An antibody Fv against a NifU C-terminal domain

A small, mostly helical surface poses an awkward chemical problem when charged and greasy side chains lie side by side: a binder has to cover the hydrocarbon without stranding the charges. Our target, a NIF system FeS cluster assembly NifU C-terminal domain-containing protein, offered just that mixture.

Target sequence: MLREKVEEALERIRPGLQFDGGDVELVDVEDGVVTLHLIGACGGCPMSTMTLKMGIERALRAAVPEVKEVVAV

Starting Fv: VH: EVQLVQSGAEVKKPGDSLKISCKGSGYNFADSAIGWVRQKPGKGLEWMGIILPSENRIRYSPSSLGQVSISVDKSISTAYLQWSSLKASDTAMYYCARDLHVGYWVNGNVEFAYWGQGTLVTVSS VL: QSVLTQPPSVSAAPGQKVTISCSGSNSLVEKNYISWYQQLPETAPKLLIYENNKGSSGIPDRFSGSKSGTSATLGITGLQTGDEADYYCGTWDYSLNEGVFGTGTKVTVL

A model of the two together, with the target as the first chain:
Amino acid sequence: MLREKVEEALERIRPGLQFDGGDVELVDVEDGVVTLHLIGACGGCPMSTMTLKMGIERALRAAVPEVKEVVAV
Amino acid sequence: EVQLVQSGAEVKKPGDSLKISCKGSGYNFADSAIGWVRQKPGKGLEWMGIILPSENRIRYSPSSLGQVSISVDKSISTAYLQWSSLKASDTAMYYCARDLHVGYWVNGNVEFAYWGQGTLVTVSS
Amino acid sequence: QSVLTQPPSVSAAPGQKVTISCSGSNSLVEKNYISWYQQLPETAPKLLIYENNKGSSGIPDRFSGSKSGTSATLGITGLQTGDEADYYCGTWDYSLNEGVFGTGTKVTVL
């Protein structure tokens, strides 16, 4: 299942996010589009939110090539 | 054209302080992460740490944490690597390098596309 | 300590092909992007390959990257004397949250 692969990949990157004072919650996976909720110190900053989302997307695609897009809510 | 120009070679003694520099040009300095890579004589490349200047977000390798300081001065587009007390084992070539990608690094996605020329630091008694 | 293991050396005659392996754990290799760097004698490293198999700007097609399972491979075809250098793979260690370079491979042109 694609959702399970995405969850596994997120678990691998969470320690690094948590070290930096952040976290991530998986909201949904549909048609290769992954929806995330960004949590923590950088979750409310517009520039930090954008750069963090881009970094997570690259990490997810590296582990789960089926991921087409990541959206942050 | 992206360029990283490092400060000149240093000959030091154990216990000396040192601050070496890496000046970036040809890009928006604040937006791309700069890392430091060490190469001891006859050895391979060793990642030391990285900084994203726009957010002052710093990550050290375990071996570098508490041993060196990484900083930037964005007004002059310059990154620094600094020791308060050098050891003979700090003898190495030190490279600064810029991530290929703009923005935040997450989990192995730092790929160093641009490199400084290196700063040779020799620490001997 | 996480390790990306490479052969210490490989050699071939001009015009031949060499391959360099980069082996590690599932979390270091299979689930991550692998990059490759060339370090010519007494020079700074240069990025050859990023995201497993993409050539960096200005890098000839005779340099190629691939990845299968826990092993990544750099291929150099049409070997030239100017390719005599040290080669490193690179990735990220999730458990230590740091960058990792491979042990390095010296390519000798016979």
């Amino acid at each position: 299942m694609l959702r399970e692969k995405v969850e596994e990949a997120l678990e691998r990157i969470r320690p690094g996010l948590q070290f930096d004072g952040g976290d991530v919650e998986l909201v949904d996976v549909e048609d290769g589009v992954v929806t995330l909720h960004l949590i923590g110190a950088c979750g409310g900053c517009p520039m930090s939110t954008m750069t963090l989302k881009m970094g997570i997307e690259r990490a997810l695609r590296a582990a789960v090539p089926e991921v087409k897009e990541v959206v942050a809510v | 054209e992206v360029q990283l120009v490092q400060s000149g070679a240093e000959v030091k003694k154990p216990g000396d302080s040192l601050k070496i520099s890496c000046k970036g040009s040809g890009y928006n300095f604040a937006d791309s992460a700069i890392g430091w890579v060490r190469q001891k004589p006859g050895k391979g490349l060793e990642w030391m740490g990285i900084i994203l200047p726009s957010e002052n977000r710093i990550r050290y390798s375990p071996s570098s944490l508490g041993q060196v300081s990484i900083s930037v001065d964005k007004s002059i587009s310059t990154a620094y690597l600094q020791w308060s007390s050098l050891k003979a084992s700090d003898t190495a070539m030190y490279y600064c390098a810029r991530d290929l990608h703009v923005g935040y690094w997450v989990n192995g996605n730092v790929e160093f596309a641009y490199w400084g020329q290196g700063t040779l630091v020799t620490v001997s008694s | 300590q996480s390790v990306l293991t490479q052969p210490p050396s490989v050699s071939a005659a001009p015009g031949q092909k060499v391959t360099i392996s980069c082996s590690g754990s599932n979390s270091l290799v299979e689930k991550n992007y692998i990059s490759w760097y060339q370090q010519l004698p007494e020079t700074a490293p240069k990025l050859l390959i990023y995201e497993n198999n993409k050539g960096s700007s200005g890098i000839p097609d005779r340099f190629s990257g691939s990845k299968s399972g826990t092993s990544a491979t750099l291929g150099i075809t049409g070997l030239q004397t100017g390719d005599e250098a040290d080669y490193y793979c690179g990735t990220w260690d999730y458990s230590l949250n740091e960058g990792v370079f491979g042990t390095g491979t010296k390519v000798t042109v016979l």

Residues are numbered sequentially along each chain. Antibody residues are marked VH or VL, and unmarked ones belong to the target. All structures and binding effects here were computed from models, and none was measured. Each variant was built on the incumbent, the best design up to that point, and compared with it.

1. In terms of predicted binding, VL p.Tyr94Ser was a long step backward from the starting design. In CDR-L3, the tyrosine had rested against Arg12 and Ile13 on a target helix. With serine, the complex could not be modelled reliably. A side chain that small presumably could not cover the arginine's hydrocarbon stem and the neighbouring isoleucine.

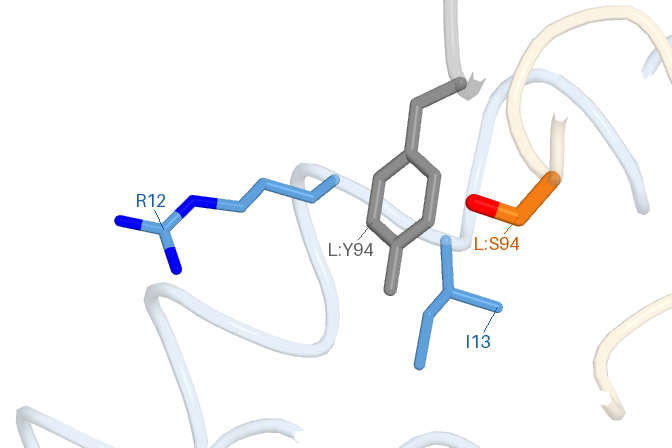
VL p.Tyr94Ser beside Arg12 and Ile13, with the old side chain gray, the new one orange and target residues blue. These views use one predicted model apiece and draw its polar contacts as dashes; the description keeps to bonds found in a majority of the models.

2. For VH p.Val102Met, the computed effect on binding was neutral. Old and new side chains in CDR-H3 both merely grazed Met54, so the extra length found nothing to grip. VH Val106 lost its contacts with Ile13 and Gly55, at no evident cost. The incumbent stayed.

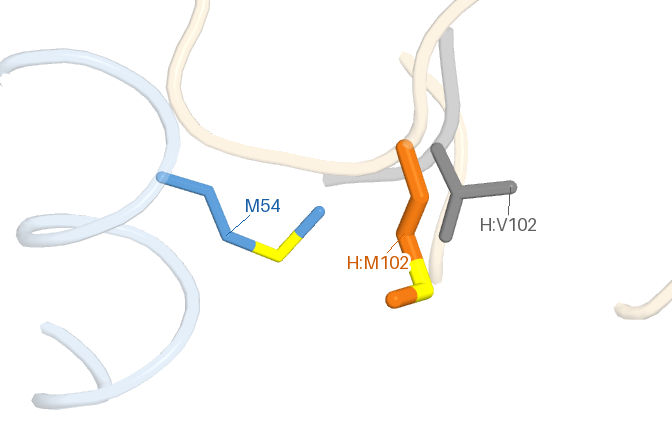
VH p.Val102Met near Met54.

3. VL p.Tyr33Trp together with VL p.Tyr94Asp probably made a worse binder, by prediction. The first tyrosine, in CDR-L1, had lain against Ala62, and the second against Arg12 and Ile13. No dependable arrangement emerged for the variant. Aspartate might seem a partner for Arg12, but it offers little to an isoleucine; the bulkier tryptophan may also have contributed.

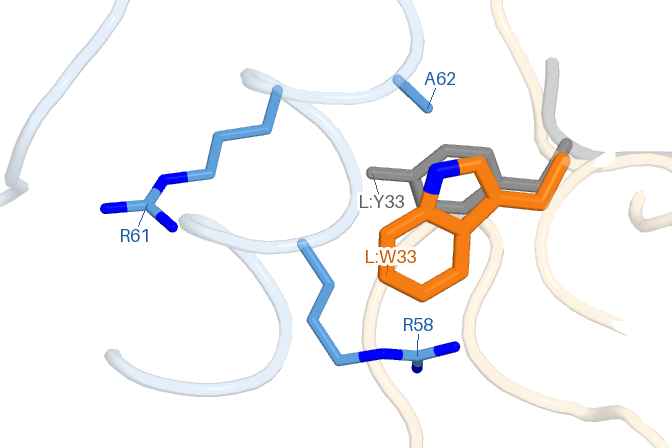
VL p.Tyr33Trp laid onto the earlier design's pose, with Arg58, Arg61 and Ala62.

4. The pair VH p.Arg59Phe and VL p.Glu30Ser was predicted to fall far behind the incumbent. The CDR-H2 arginine had leaned on Phe19, while the CDR-L1 glutamate only brushed Ala62. One can imagine two phenyl rings stacking, but the model settled on no clear binding mode, and the two replacements could not be judged separately.

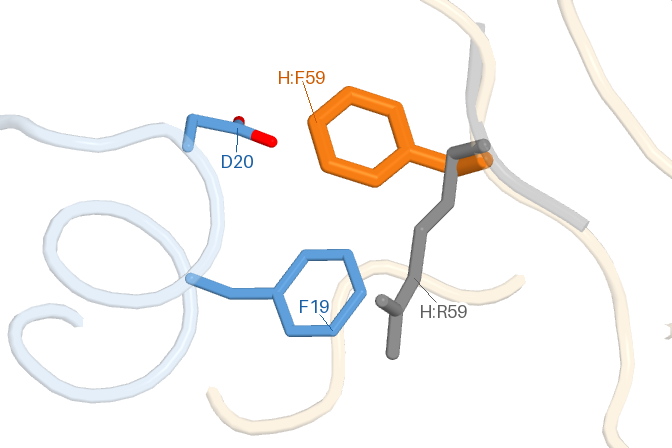
VH p.Arg59Phe laid onto the earlier design's pose, with Phe19 and Asp20.

5. VH p.Arg59Gln had a neutral effect on modelled binding. The glutamine gave up the Phe19 contact and found no lasting substitute. That contact therefore seemed dispensable in this design, and its loss alone would hardly explain the previous variant. We kept the arginine.

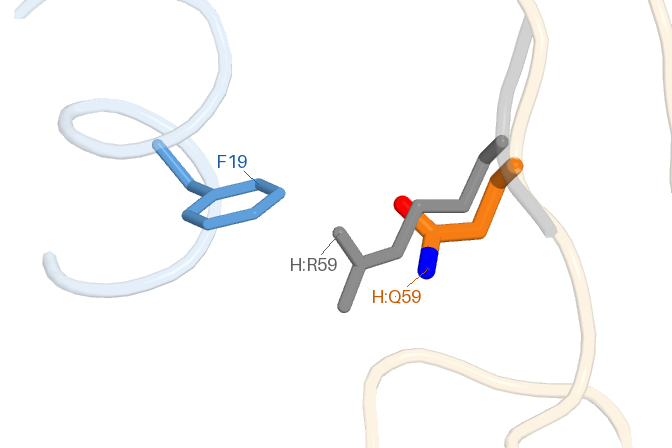
VH p.Arg59Gln near Phe19.

6. VH p.Val106Asn was expected to bind much more weakly. This CDR-H3 valine had sat against Ile13 and Gly55, bridging two helical stretches, and with asparagine the pose became uncertain. The two are similar in size, so the likely trouble was burying a polar amide where hydrocarbon had fitted.

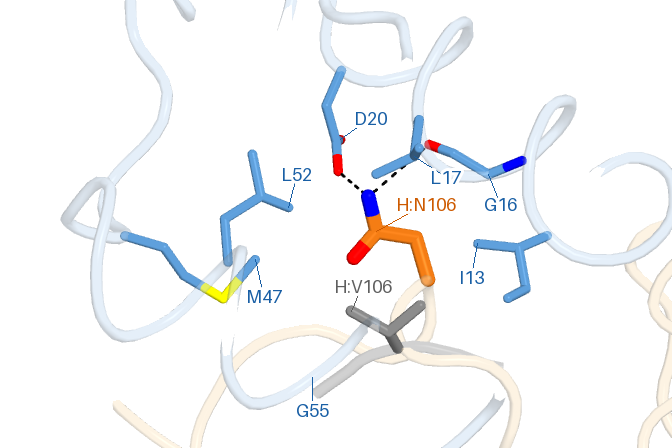
VH p.Val106Asn among Ile13, Leu17, Leu52 and Gly55.

7. In predicted binding, VL p.Tyr94Val was a large setback. The tyrosine's contacts with Arg12 and Ile13 gave way to a complex that could not be placed with confidence. Hydrophobicity alone was apparently insufficient: a short, branched side chain lacks the reach and flat face of a ring.

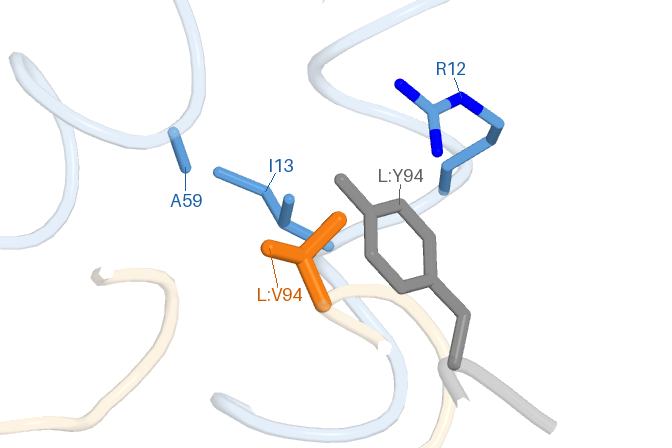
VL p.Tyr94Val laid onto the earlier design's pose, with Arg12, Ile13 and Ala59.

8. The computed effect of VH p.Asn109Tyr was neutral. The CDR-H3 asparagine had touched Arg58 and hydrogen-bonded to it through its own backbone; tyrosine kept only the packing. VH Tyr104 also lost its Asp20 hydrogen bond and Leu52 contact, and VH Val106 left Ile13. The contacts did not explain why these losses cost so little, and the incumbent stood.

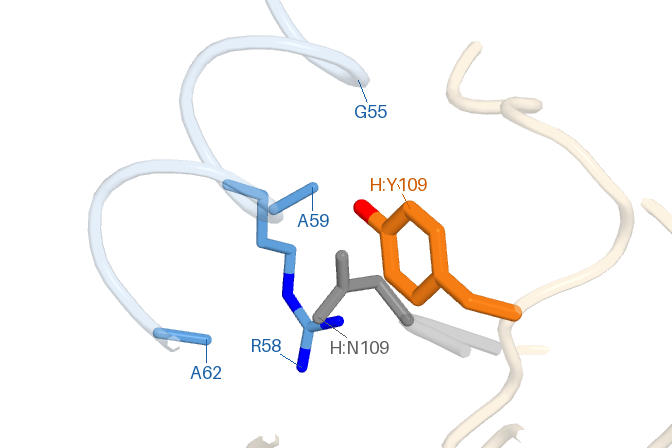
VH p.Asn109Tyr beside Arg58, Ala59 and Ala62.

9. VH p.Arg57Tyr with VH p.Arg59Gly was probably a far worse binder, according to the model. These CDR-H2 arginines had supplied a salt bridge to Asp20 and the contact with Phe19, respectively, and without them no trustworthy pose appeared. Stripping both positive charges from beside an aspartate was a plausible cause, although glycine might also have loosened the loop.

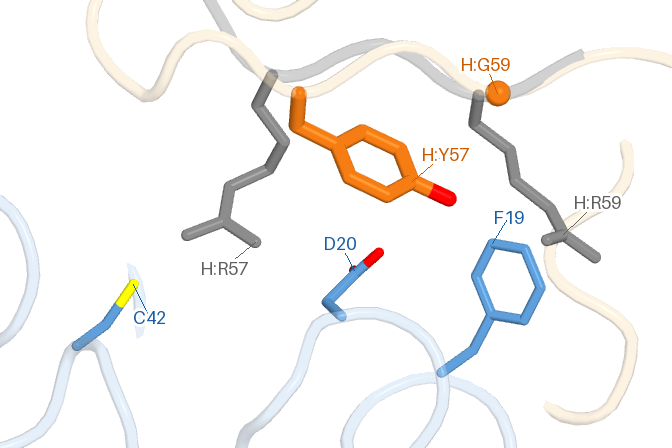
VH p.Arg57Tyr and VH p.Arg59Gly laid onto the earlier design's pose, with Phe19 and Asp20.

10. VL p.Tyr94Gln was a long way behind the incumbent in predicted binding, and its docking was unresolved. Glutamine has more reach than serine or valine, yet it too failed to stand in for tyrosine. Taken together, the replacements here suggested that Arg12 and Ile13 favored a broad aromatic surface.

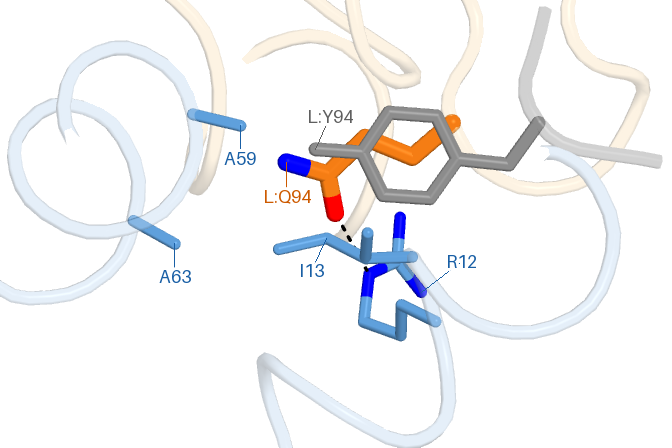
VL p.Tyr94Gln with Arg12, Ile13, Ala59 and Ala63.

11. For VL p.Lys31Tyr, the predicted effect on binding was favorable. The CDR-L1 lysine had lain along Arg12, placing like charges together. Tyrosine kept that contact and reached Ala63 as well, though VH Val106 slipped off Ile13. Trading charge repulsion for a ring that covered more surface probably accounted for the gain. This variant became the incumbent.

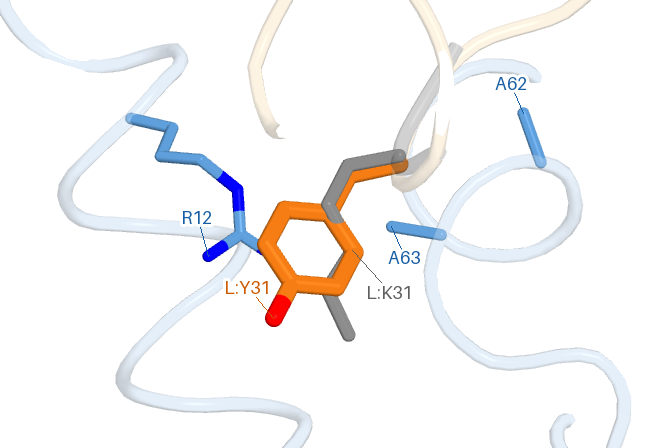
VL p.Lys31Tyr beside Arg12, Ala62 and Ala63.

12. VH p.Glu111Ala combined with VL p.Glu98Leu was expected to bind far less well. The CDR-H3 glutamate had formed a salt bridge with Arg58, whereas the CDR-L3 glutamate had no persistent target contact. The variant yielded no credible pose. Losing the counter-charge to Arg58 was the natural suspect, but neither replacement was tried alone.

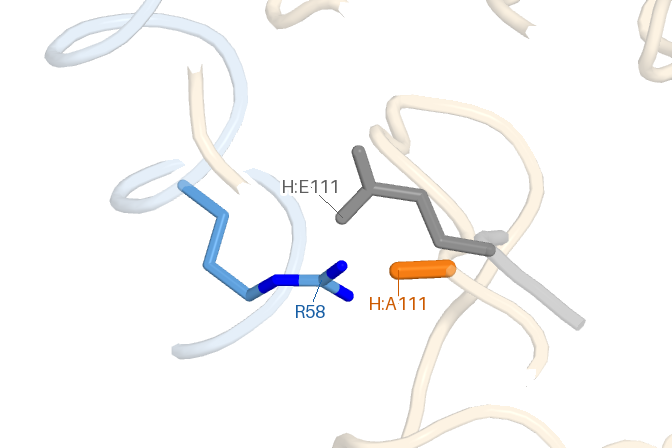
VH p.Glu111Ala near Arg58.

13. In terms of modelled binding, VH p.Tyr104Gln with VH p.Val110Gly was a large improvement. The tyrosine had rested on Thr51; glutamine lay against Met54 instead. VH position 110 had no stable contact before or after. Elsewhere in CDR-H3, VH Trp105 gained a hydrogen bond to Asp20 and a backbone-to-backbone one with Thr51, and VH Asn107 bonded to the backbone of Leu17, while VH Asn109 lost its packing against Arg58. A slimmer side chain and a flexible glycine may have let the loop reseat itself, though neither could claim the credit alone. Both were carried into the new incumbent.

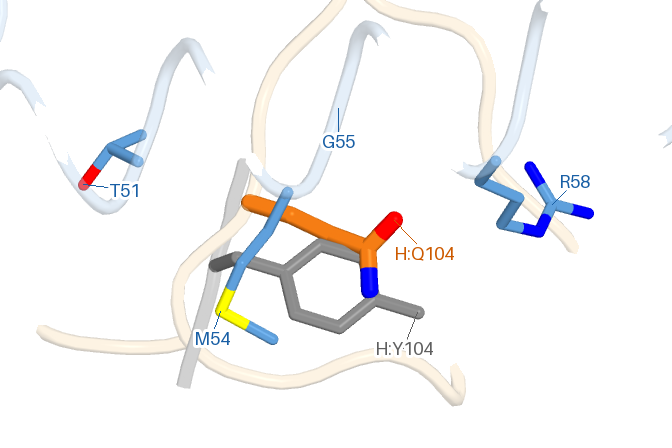
VH p.Tyr104Gln with Thr51, Met54, Gly55 and Arg58.

14. The computed effect of VH p.Gly103Thr plus VH p.Val106Met was strongly unfavorable. The glycine had skimmed Met50, Thr51 and Met54, but threonine held no contact. The valine had nestled against Ile13, Gly55 and Ala59, but methionine only brushed Gly16 and Asp20. VH Trp105 picked up Leu17 and Gly55, yet both it and VH Arg59 lost their polar links to Asp20. Added bulk had apparently displaced the loop.

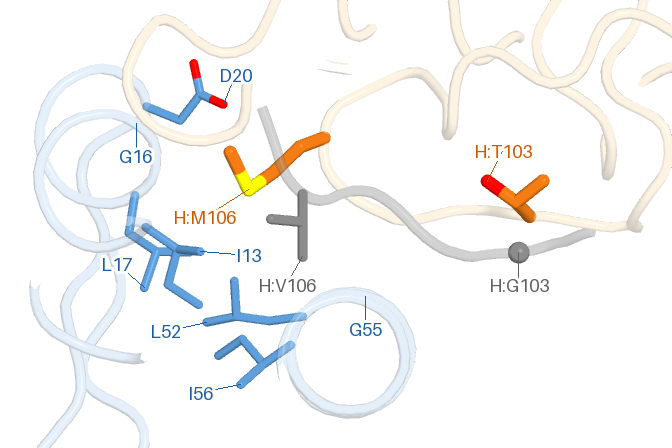
VH p.Val106Met and VH p.Gly103Thr, with Ile13, Gly16, Asp20 and Gly55.

15. VH p.Arg59Asp with VH p.Asn109Ser was probably a much weaker binder, by computation. In this incumbent the arginine both touched Phe19 and formed a salt bridge with Asp20; aspartate did neither. Serine, like asparagine, only grazed Arg58. The hydrogen bonds from VH Trp105 to Asp20 and VH Glu55 to Thr51 also vanished. Setting a negative charge near Asp20 seemed the likelier cause, though it was not isolated.

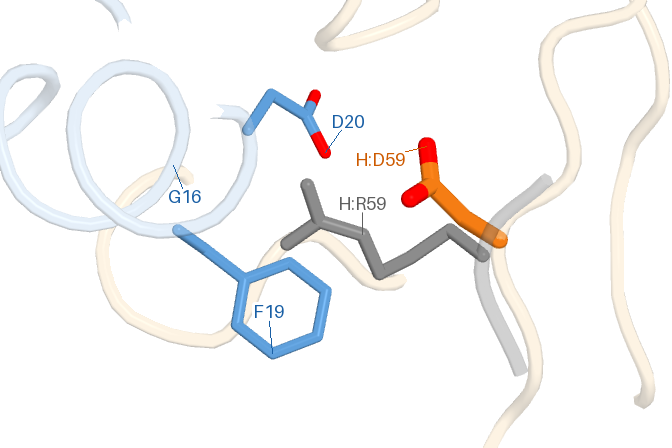
VH p.Arg59Asp near Gly16, Phe19 and Asp20.

16. For predicted binding, VH p.Leu52Trp with VL p.Tyr33Arg was a major step backward. The CDR-H2 leucine had only just reached Thr51, while the tyrosine had covered Arg58 and Ala62. The variant's placement was unreliable. An arginine facing Arg58 could have been repelled, and the tryptophan could have crowded the interface; either might have been responsible.

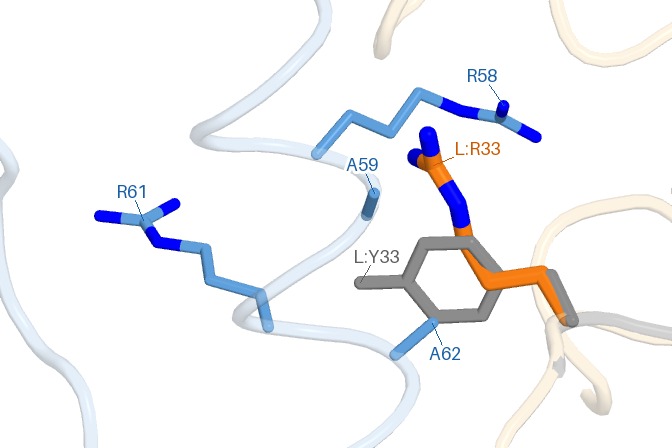
VL p.Tyr33Arg laid onto the earlier design's pose, with Arg58, Arg61 and Ala62.

17. VH p.Arg57Lys with VH p.Gly103Asn was neutral for modelled binding. The arginine had hydrogen-bonded to the backbone of Asp20; lysine simply lay against that residue, preserving the charge. Asparagine skimmed the same residues as glycine. VH Val106 gained Leu17 and Leu52, perhaps offsetting the loss of VH Asn107's contacts with Gly16 and Leu17. So VH position 103 could accept a side chain, which cast more suspicion on the methionine in variant 14. The incumbent remained.

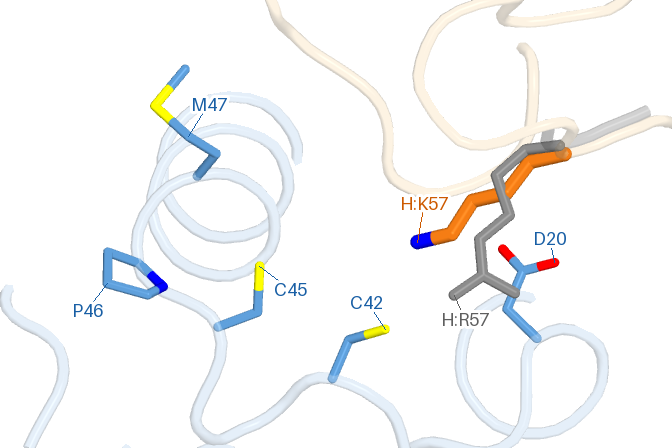
VH p.Arg57Lys with Asp20, Cys42 and Met47.

18. VH p.Gln104Ile was predicted to make a worse binder. Both side chains lay against Met54, so the contacts did not explain the decline. Possibly a residue branched close to the backbone suited this loop less well than flexible, polar glutamine.

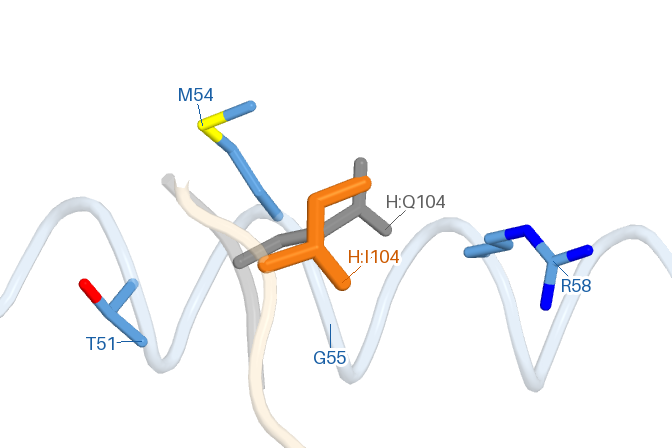
VH p.Gln104Ile with Thr51, Met54, Gly55 and Arg58.

The best design overall was variant 13, carrying VL p.Lys31Tyr, VH p.Tyr104Gln and VH p.Val110Gly. It was predicted to bind far better than the starting Fv, although its modelled interface was only moderately confident.

Final Fv: VH: EVQLVQSGAEVKKPGDSLKISCKGSGYNFADSAIGWVRQKPGKGLEWMGIILPSENRIRYSPSSLGQVSISVDKSISTAYLQWSSLKASDTAMYYCARDLHVGQWVNGNGEFAYWGQGTLVTVSS VL: QSVLTQPPSVSAAPGQKVTISCSGSNSLVEYNYISWYQQLPETAPKLLIYENNKGSSGIPDRFSGSKSGTSATLGITGLQTGDEADYYCGTWDYSLNEGVFGTGTKVTVL

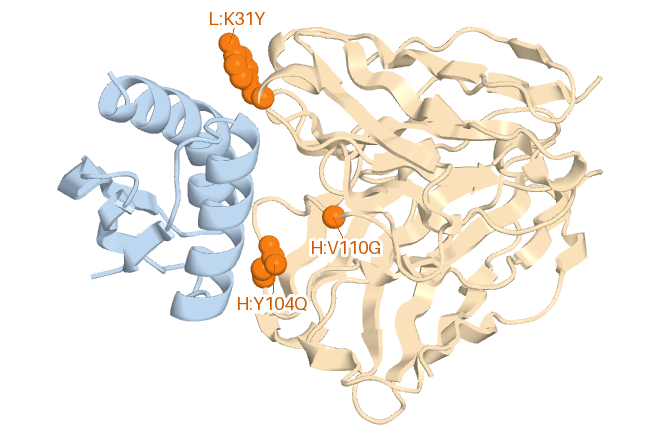
The whole final complex, with the target pale blue, the Fv pale orange and side chains that differ from the start as orange spheres.

So what did this target want? The predictions favored aromatic cover from the light chain: tyrosines at VL 94 over Arg12 and Ile13, at VL 31 over Arg12 and Ala63, and, on less direct evidence, at VL 33 over Arg58 and Ala62. They favored a compact hydrophobe at VH 106, against Ile13, Gly55 and Ala59. Glutamine at VH 104, paired with glycine at VH 110, went with a loop that hydrogen-bonded to Asp20 and the target backbone through VH Trp105 and VH Asn107.

Around that centre, the preferred models matched charges. VH Glu111 and VL Glu51 met Arg58, which VH His101 also hydrogen-bonded, and the arginines at VH 57 and 59 flanked Asp20, with some tolerance for lysine at the first and, in the starting design, glutamine at the second. The predictions argued against smaller, non-aromatic residues at VL 94, an amide at VH 106 and isoleucine at VH 104. More tentatively, since these came in paired replacements, they discouraged added length at VH 106, removing the charged partners of Asp20 or Arg58, and confronting either with its own charge.